Step-by-step notes on a minibinder for a bacterial glutathione S-transferase family protein

The target is a glutathione S-transferase family protein from bacteria, and the sequence used may be one domain of it: MLVEGDAVVYESAIINEYLEEKYPDVPLMPTDPLARSRVRIWIDYCNTRLQRAAGYIAHGYKVEESSAELNKYLQTLNQEMRGREYLADKYSLADITYIPFFVRRERYQATIGDDLPHVKAWMERLLDRPAVRVTA
The starting design is a minibinder of 87 residues: MKEEVRRAARFIFRILKEAGLKDENSFLSVLDVLLAKAIGAFKDEEEADELLSVMSKGYSKVMEEGENFTVKEFIDRMEKIVDELLN

Predicted complex (target, then binder):
């Protein structure tokens, strides 16, 4: 079970915002309040939509329905990533939240191919970062 | 030089242990943040590369040792290996 409670899924997002506040010298959040809100929206999108569908698929529960939902969420991300390097202007907590999904995508039967070119490029950029390669 | 890398590694593992992480995705996410902040804080690229190298070796070694670690057990074992590498 992915979820031992919603708190477990969201705890890393809270921890990462705490770390951002405590160690601001290497920023992973924009300074503009609207931009920060958009980062948080994409974090929530991952945690409450993408990862929920992924969790169901990984556990063999409602796989057909959950796969359709996962594909819908990936299409939305593909549209958002058109013309962008990252979800915000710079690499941020929004991108980091998606890295575990990308690393484990085969578990979720998630094929990120030529029909999702902007997500594919984004995923490849994230997975090639030195810090991310530690666990790749 | 090596003392700065040791300090960064100790910082990373202290936070990972204090965070009470219970699932793999949370562990990966928090580790990515900590690594990004640690390597960005080094003035010397060689120190950043050394940190990444020992952390990568530590992670890979625990992955090779077993598949049944809890997140807490994984972090504890990874810390031991990294400490030995930086000794």
């Amino acid at each position: 079970m992915l979820v031992e409670g919603d708190a477990v899924v969201y705890e890393s997002a809270i921890i990462n915002e705490y770390l951002e506040e405590k160690y601001p010298d290497v920023p992973l959040m924009p300074t503009d309040p609207l931009a920060r809100s958009r980062v948080r929206i994409w974090i929530d999108y991952c945690n409450t939509r993408l990862q929920r569908a992924a969790g169901y698929i990984a556990h063999g529960y409602k796989v057909e329905e959950s796969s359709a939902e996962l594909n819908k969420y990936l299409q939305t991300l593909n549209q958002e990533m058109r013309g962008r390097e990252y979800l915000a202007d710079k690499y941020s907590l929004a991108d980091i939240t998606y890295i575990p999904f990308f690393v484990r995508r085969e578990r979720y039967q998630a094929t990120i191919g030529d029909d999702l070119p902007h997500v594919k490029a984004w995923m490849e950029r994230l997975l090639d970062r030195p810090a991310v390669r530690v666990t790749a | 030089m090596k003392e700065e890398v040791r300090r960064a590694a100790r910082f990373i593992f202290r936070i990972l242990k204090e965070a009470g992480l219970k699932d793999e995705n949370s562990f990966l996410s928090v580790l990515d943040v900590l690594l990004a902040k640690a390597i960005g804080a080094f003035k010397d690229e060689e120190e950043a590369d050394e940190l990444l190298s020992v952390m990568s070796k530590g992670y890979s070694k625990v992955m090779e040792e077993g598949e049944n670690f809890t997140v807490k057990e994984f972090i504890d074992r990874m810390e031991k290996i990294v400490d030995e590498l930086l000794n």
Every structure and every binding effect in these notes was computed, and none was measured.

Step 1 made one mutation to the starting design, L to F at position 52, in helix 3 of the binder. The L52F variant was predicted to associate with the target far less readily than the starting design, so L52 stayed. The leucine had packed against P130 of the target. The phenylalanine still reached P130 and added R133 and V134, so the loss did not come from missing contacts. A likely reason is that the larger, flat ring suits this spot less well than the compact leucine.

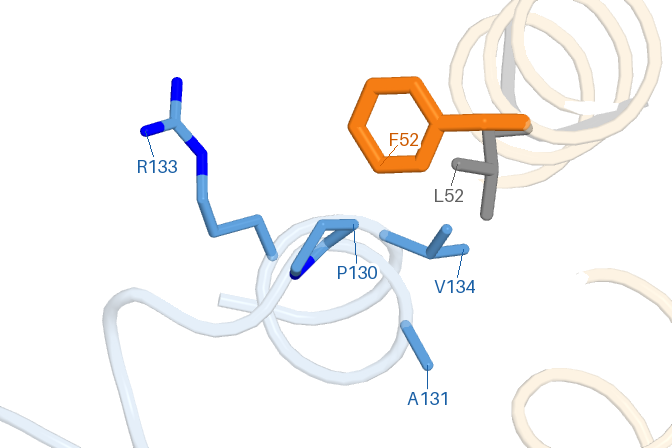
Close-up of L52F, with the old side chain in gray, the new one in orange, and target residues P130, A131, R133 and V134 in blue. The close-ups each come from a single predicted structure, whose polar contacts are dashed; the text goes by what most predictions agree on, which may be fewer bonds.

Step 2 combined three mutations: I to Y at position 39 in helix 2, and L to Y at position 52 and Y to L at position 59, both in helix 3. The call for this trio was that predicted binding was sharply down, and none of it was kept. Before the change, I39 only grazed the target's A131, L52 lay against P130 and Y59 lay against T135. Afterwards the model gave no placement of the three new side chains that could be trusted, so their contacts cannot be read. The step does not show which mutation did the harm.

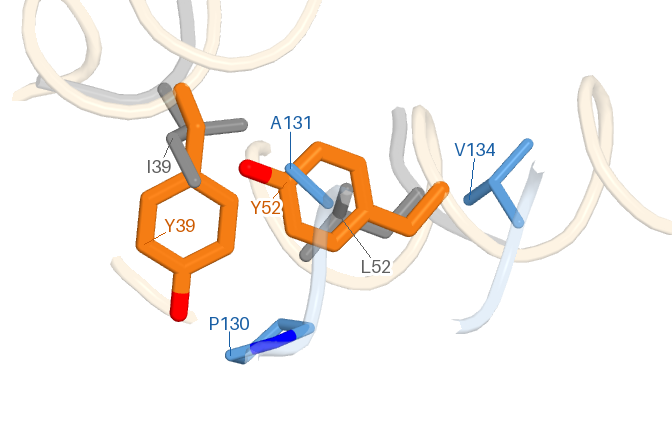
Close-up of L52Y and I39Y, with target residues P130, A131 and V134.

Step 3 changed S to Q at position 26, near the start of helix 2. What S26Q did to predicted binding was weaken it, by a large margin, and the serine stayed. That serine had made only slight contact with V8 and S12 of the target. The glutamine did more on paper: it packed against both, hydrogen-bonded to the backbone of V8 and to the side chain of E11, and the binder's K22 formed a salt bridge with E11. These contacts do not explain the drop.

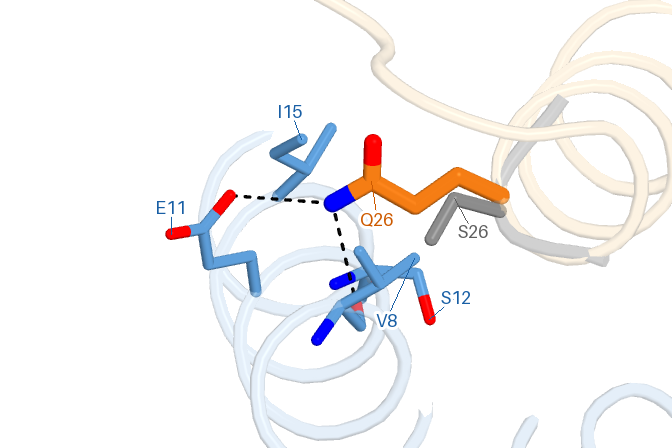
Close-up of S26Q, with target residues V8, E11, S12 and I15.

Step 4 made three mutations in helix 2: S to Y at position 26, V to S at position 33 and K to Y at position 37. The variant carrying them was predicted to associate with the target far less readily than the best design so far, which was still the starting design. In that design, V33 packed against N16, L19, L28 and I96 of the target, while K37 made a salt bridge with E20, hydrogen-bonded to the backbone of Y23 and V26, and packed on Y23 and L28. The new side chains had no dependable modelled placement. The trio gave up a greasy side chain and a positive charge together, which may account for the loss, but the share of each mutation is unknown.

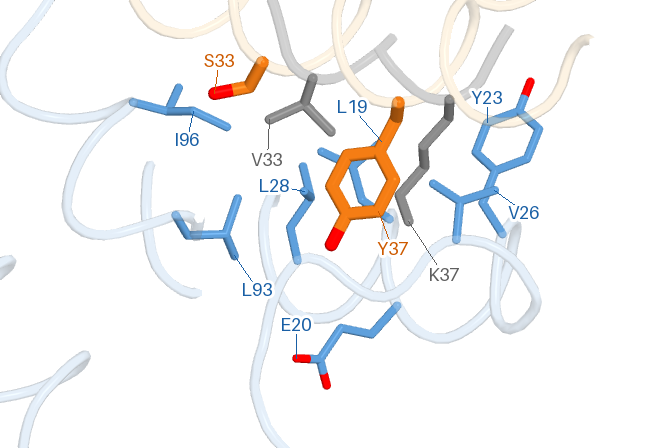
Close-up of K37Y and V33S, with target residues L19, E20, Y23, V26, L28, L93 and I96.

Step 5 put alanine at three places in helix 2: E to A at position 24, V to A at position 30 and V to A at position 33. The call was again that predicted binding was sharply down, and the starting design stood. E24 had paired with the target's R104 and R107, and A24 touched only L2. V30 had packed on S12 and I15, and A30 kept just a faint contact with I15. At position 33, four neighbors shrank to one, I96. S29 of the binder also lost its hydrogen bond to N16. Losing a negative charge and two greasy side chains plausibly explains the result, though the three cannot be separated.

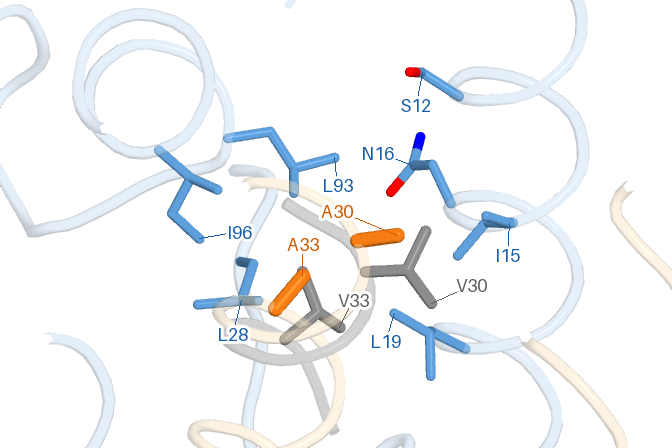
Close-up of V33A and V30A, with target residues S12, I15, N16, L19, L28, L93 and I96.

Step 6 changed A to L at position 19, at the end of helix 1. What A19L did to predicted binding was leave it about as it was, and it was not carried forward. The alanine had sat close to I15 of the target with little contact, and the leucine packed against it. K37 of the binder also gained a contact with V26. The extra greasy contact apparently added little.

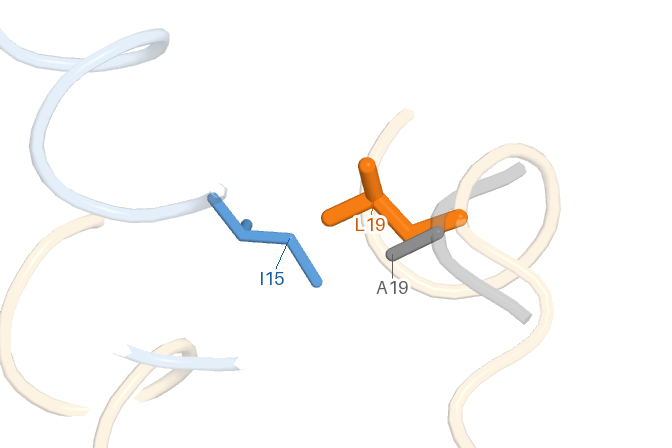
Close-up of A19L, with target residue I15.

Step 7 changed L to F at position 28 in helix 2. The L28F variant was predicted to associate with the target less readily than the best design so far, a plain loss, and L28 was retained. The leucine had packed on P100 and T135 of the target. The phenylalanine kept T135, lost P100 and picked up R104. The bulkier ring may simply fit this part of the surface less well.

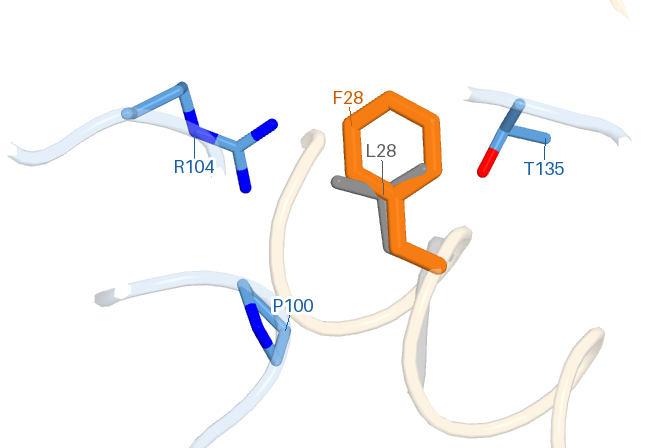
Close-up of L28F, with target residues P100, R104 and T135.

Step 8 changed G to H at position 20, in the loop after helix 1. The call for G20H was that predicted binding was flat, and the glycine stayed. The glycine had been only marginally in contact with the target's E11, and the histidine settled into no lasting contact with the target. With so little touching before or after, a flat result is unsurprising.

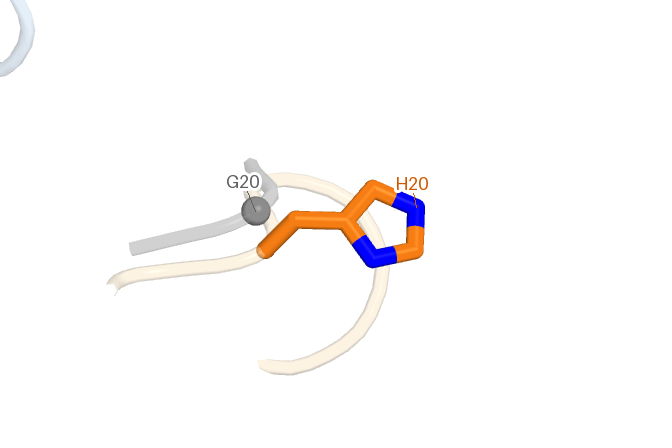
Close-up of G20H, with no target residue near enough to be drawn.

Step 9 changed N to D at position 25 in helix 2. What N25D did to predicted binding was leave it roughly unchanged, and it was not kept. N25 had packed on P100 of the target and hydrogen-bonded to R104. The aspartate still packed on P100 and made a salt bridge with R104 instead. One polar link replaced another, which probably explains why the forecast hardly moved.

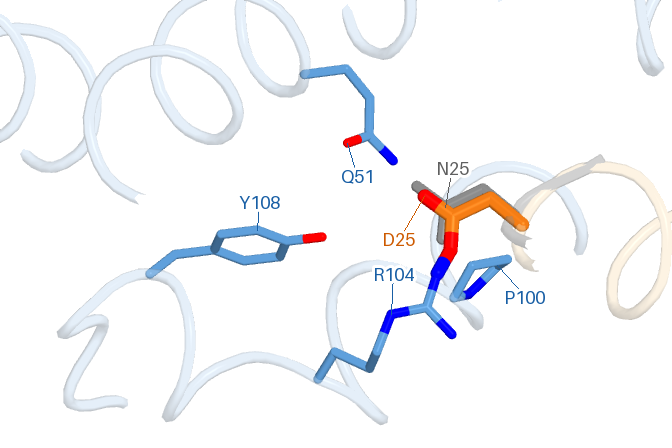
Close-up of N25D, with target residues Q51, P100, R104 and Y108.

Step 10 changed A to E at position 36 in helix 2. The A36E variant was predicted to associate with the target more readily than the starting design, a clear gain, and it became the best design so far. The alanine had only brushed V26, L28 and A131 of the target. The glutamate packed on L28, Y91 and A131 and made a salt bridge with R129. Nearby, D32 of the binder gained a hydrogen bond to Y91 and packed on I96. The new pairing of a negative side chain with a positive one is the likeliest source of the gain.

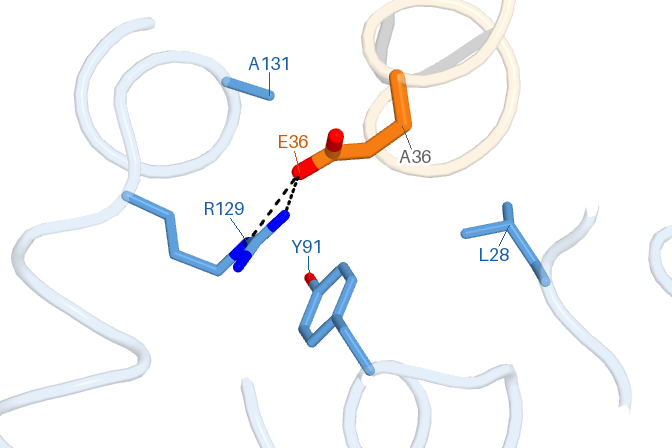
Close-up of A36E, with target residues L28, Y91, R129 and A131.

Step 11, built on the design with E36, changed F to N at position 11 in helix 1. The call for F11N was that predicted binding was flat, so F11 remained. The phenylalanine had packed on Y23 of the target, and the asparagine hydrogen-bonded to Y23 instead. I15 of the binder also came to rest on Y23, while the binder's R14 moved near the target's K22, which carries the same charge. These small gains and losses may have roughly canceled.

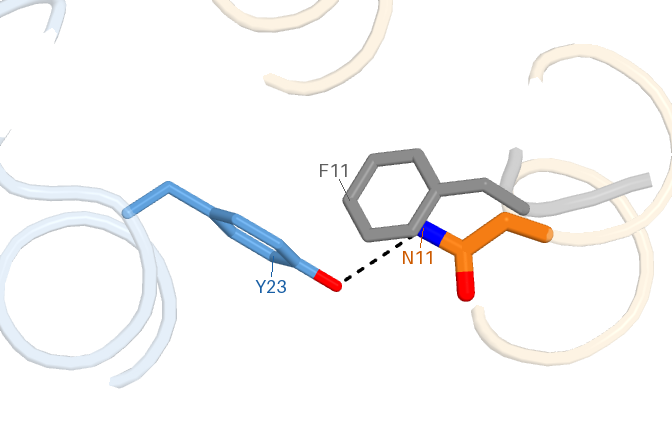
Close-up of F11N, with target residue Y23.

Step 12 returned to position 36 and changed E to Q. What E36Q did to predicted binding was weaken it plainly, and the glutamate stayed. The glutamine is nearly the same size and still packed on L28, Y91 and A131 of the target, but the salt bridge with R129 was gone. L52 of the binder gained a contact with A131, which did not make up the difference. Since the two side chains differ mainly in charge, the negative charge itself appears to matter here.

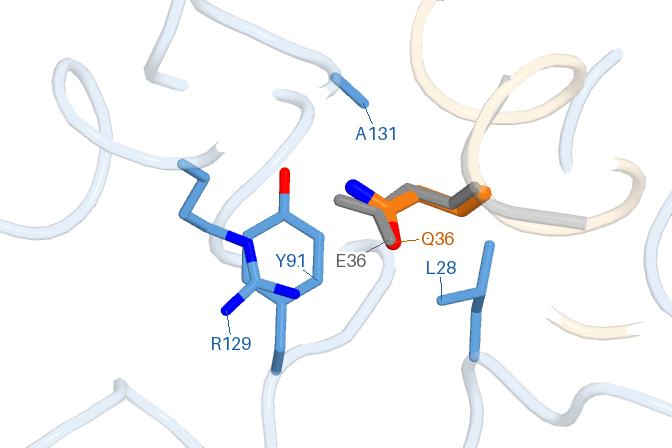
Close-up of E36Q, with target residues L28, Y91, R129 and A131.

Step 13 changed S to A at position 29 in helix 2. The S29A variant was predicted to associate with the target about as readily as the best design so far, and the serine was left in place. The serine had hydrogen-bonded to N16 of the target. With alanine, the binder's backbone at this position made a hydrogen bond to N16, and E24 gained a salt bridge with R107. Keeping a link to N16 may be why the side chain could be spared.

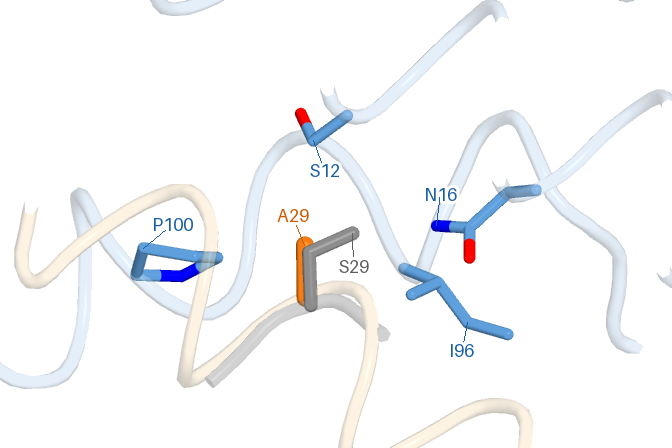
Close-up of S29A, with target residues S12, N16, I96 and P100.

Step 14 combined three mutations in helix 2: S to T at position 29, V to Y at position 33 and G to A at position 40. The call for the trio was that predicted binding was down, and the design with E36 stood. T29 hydrogen-bonded to S12 of the target and packed on I96 and P100. Y33 kept the valine's neighbors, added L93 and E20, and hydrogen-bonded to both the side chain and the backbone of E20. A40 packed on V26. On the other side, L34 lost L19, E36 lost L28 and K37 lost its packing on Y23. Those losses may have outweighed the gains, but no single mutation can be blamed.

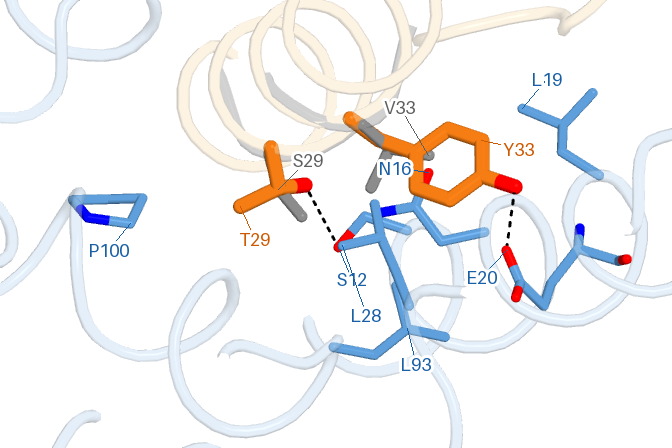
Close-up of V33Y and S29T, with target residues S12, N16, L19, E20, L28, L93 and P100.

Step 15 changed S to D at position 26. What S26D did to predicted binding was leave it about level, and the serine stayed. In the best design so far, S26 hydrogen-bonded to the backbone of V8 in the target. The aspartate gave that up for a hydrogen bond to S12 and packing on S12, while D23 of the binder lost its contact with V8. It looks like an even trade of polar contacts.

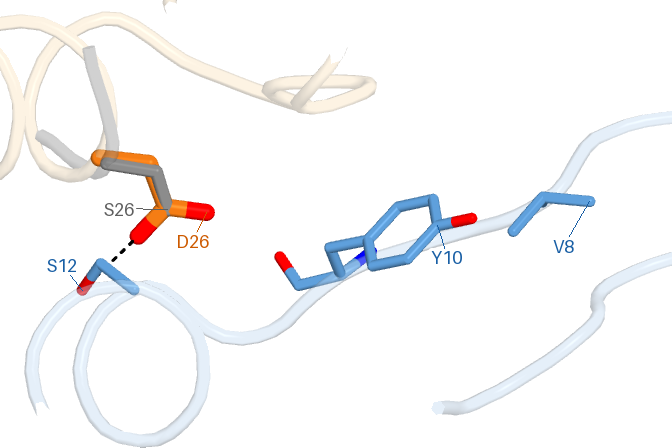
Close-up of S26D, with target residues V8, Y10 and S12.

Step 16 combined D to Y at position 32 and V to Y at position 33, both in helix 2, with M to F at position 55 in helix 3. The variant was predicted to associate with the target more readily than the design with E36, a clear gain, and all three mutations were carried forward. D32 had hydrogen-bonded to Y91 and packed on I96. Y32 instead packed on I99, V103, V132 and T135 and hydrogen-bonded to T135. Y33 made the same contacts as in step 14, including those with E20. F55 packed on V134, which M55 had hardly met. More aromatic surface against a largely greasy region probably helped, but the credit belongs to the group.

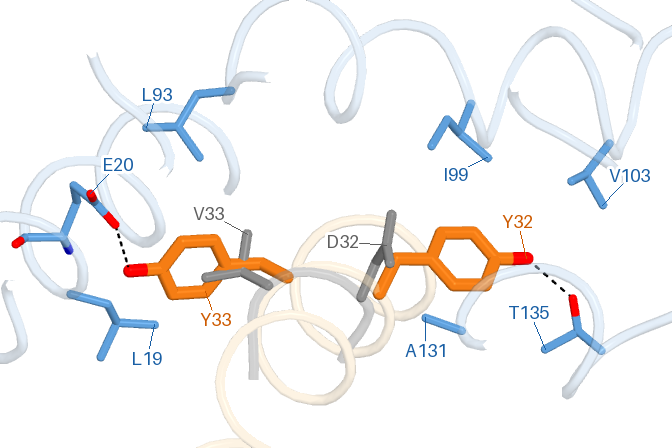
Close-up of V33Y and D32Y, with target residues L19, E20, L93, I99, V103, A131 and T135.

Step 17, built on that new best design, changed L to V at position 21 in the loop, and L to F at position 28 and L to A at position 35 in helix 2. The call was that predicted binding was down, and all three leucines stayed. V21 remained at the fringe near I15 of the target, as L21 had been. F28 kept the leucine's neighbors, P100, R104 and T135. A35 held A131 but lost V134, and N25 lost its contacts with P100 and R104. The smaller side chain at position 35 and the lost N25 contacts may both have contributed.

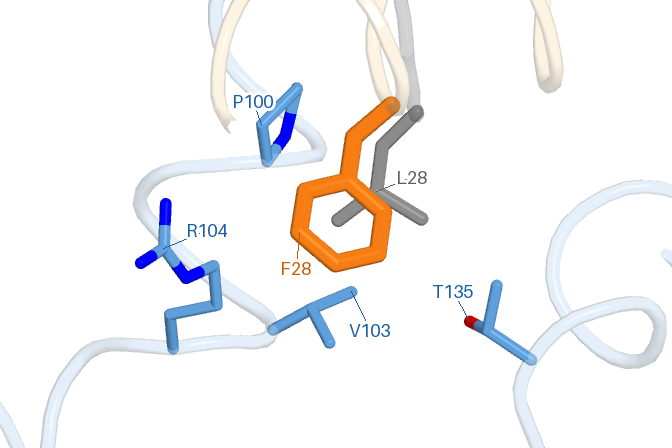
Close-up of L28F, with target residues P100, V103, R104 and T135.

Step 18 changed L to M at position 35 in helix 2, and L to Y at position 52 and Y to I at position 59 in helix 3. What this trio did to predicted binding was weaken it plainly, and none of it was kept. M35 held A131 but lost V134. Y52 kept P130 and V134 and added R133. I59 packed on V134 in place of T135. Elsewhere, N25 lost its hydrogen bond to Y108 and L28 lost T135. The contacts were reshuffled rather than simply reduced, and the step does not single out a cause.

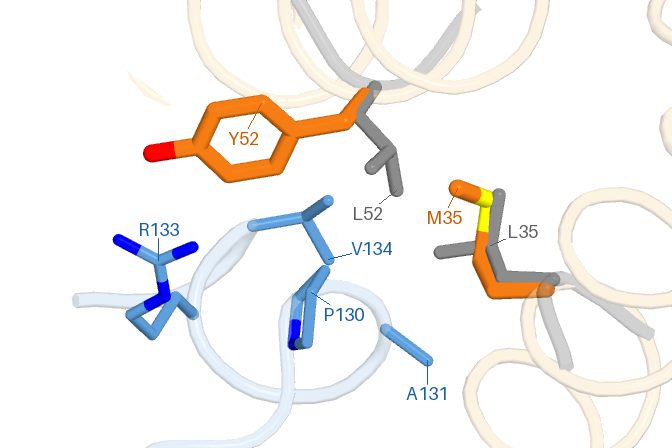
Close-up of L52Y and L35M, with target residues P130, A131, R133 and V134.

The best design overall was therefore the one from step 16, which carries A36E, D32Y, V33Y and M55F. It was predicted to bind far better than the starting design, with a confidently modelled interface. Its sequence is: MKEEVRRAARFIFRILKEAGLKDENSFLSVLYYLLEKAIGAFKDEEEADELLSVFSKGYSKVMEEGENFTVKEFIDRMEKIVDELLN

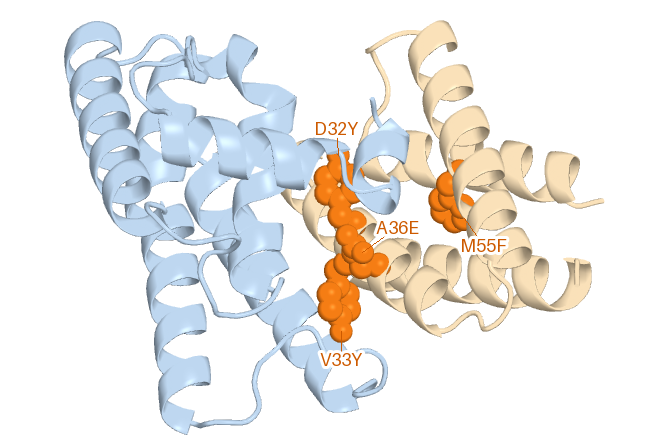
The whole final complex, with the target in pale blue, the binder in pale orange, and the side chains that differ from the start as orange spheres.

Taken together, the predictions favor a binder whose helix 2 carries most of the interface, with helix 3 supporting it. The clearest lesson is at position 36, where a negatively charged side chain is favored beside the target's R129: gaining it helped, and removing only its charge hurt. Lysine at position 37, facing E20, and glutamate at position 24, facing R104, look worth keeping for similar reasons, though each was replaced only alongside other mutations.

Greasy and aromatic side chains are favored along the rest of the surface, but their shape seems to matter. Leucine is preferred to phenylalanine at positions 28 and 52, where the swap alone lowered predicted binding. Leucine at position 35 and tyrosine at position 59 also look sensible, on weaker evidence from combined changes. Tyrosines at positions 32 and 33 with phenylalanine at position 55 are favored as a set. Y33 also appeared in a losing trio, so its own value remains open.

Position 26 accepts serine or aspartate, while glutamine is strongly disfavored for reasons the contacts do not show. Positions 11, 19, 20, 25 and 29 each tolerated a single mutation with little predicted effect, so they offer some freedom. The things to avoid are larger rings in place of L28 or L52, loss of the charge at position 36, and trust in contact number alone, since several variants gained contacts and were still predicted to bind less well.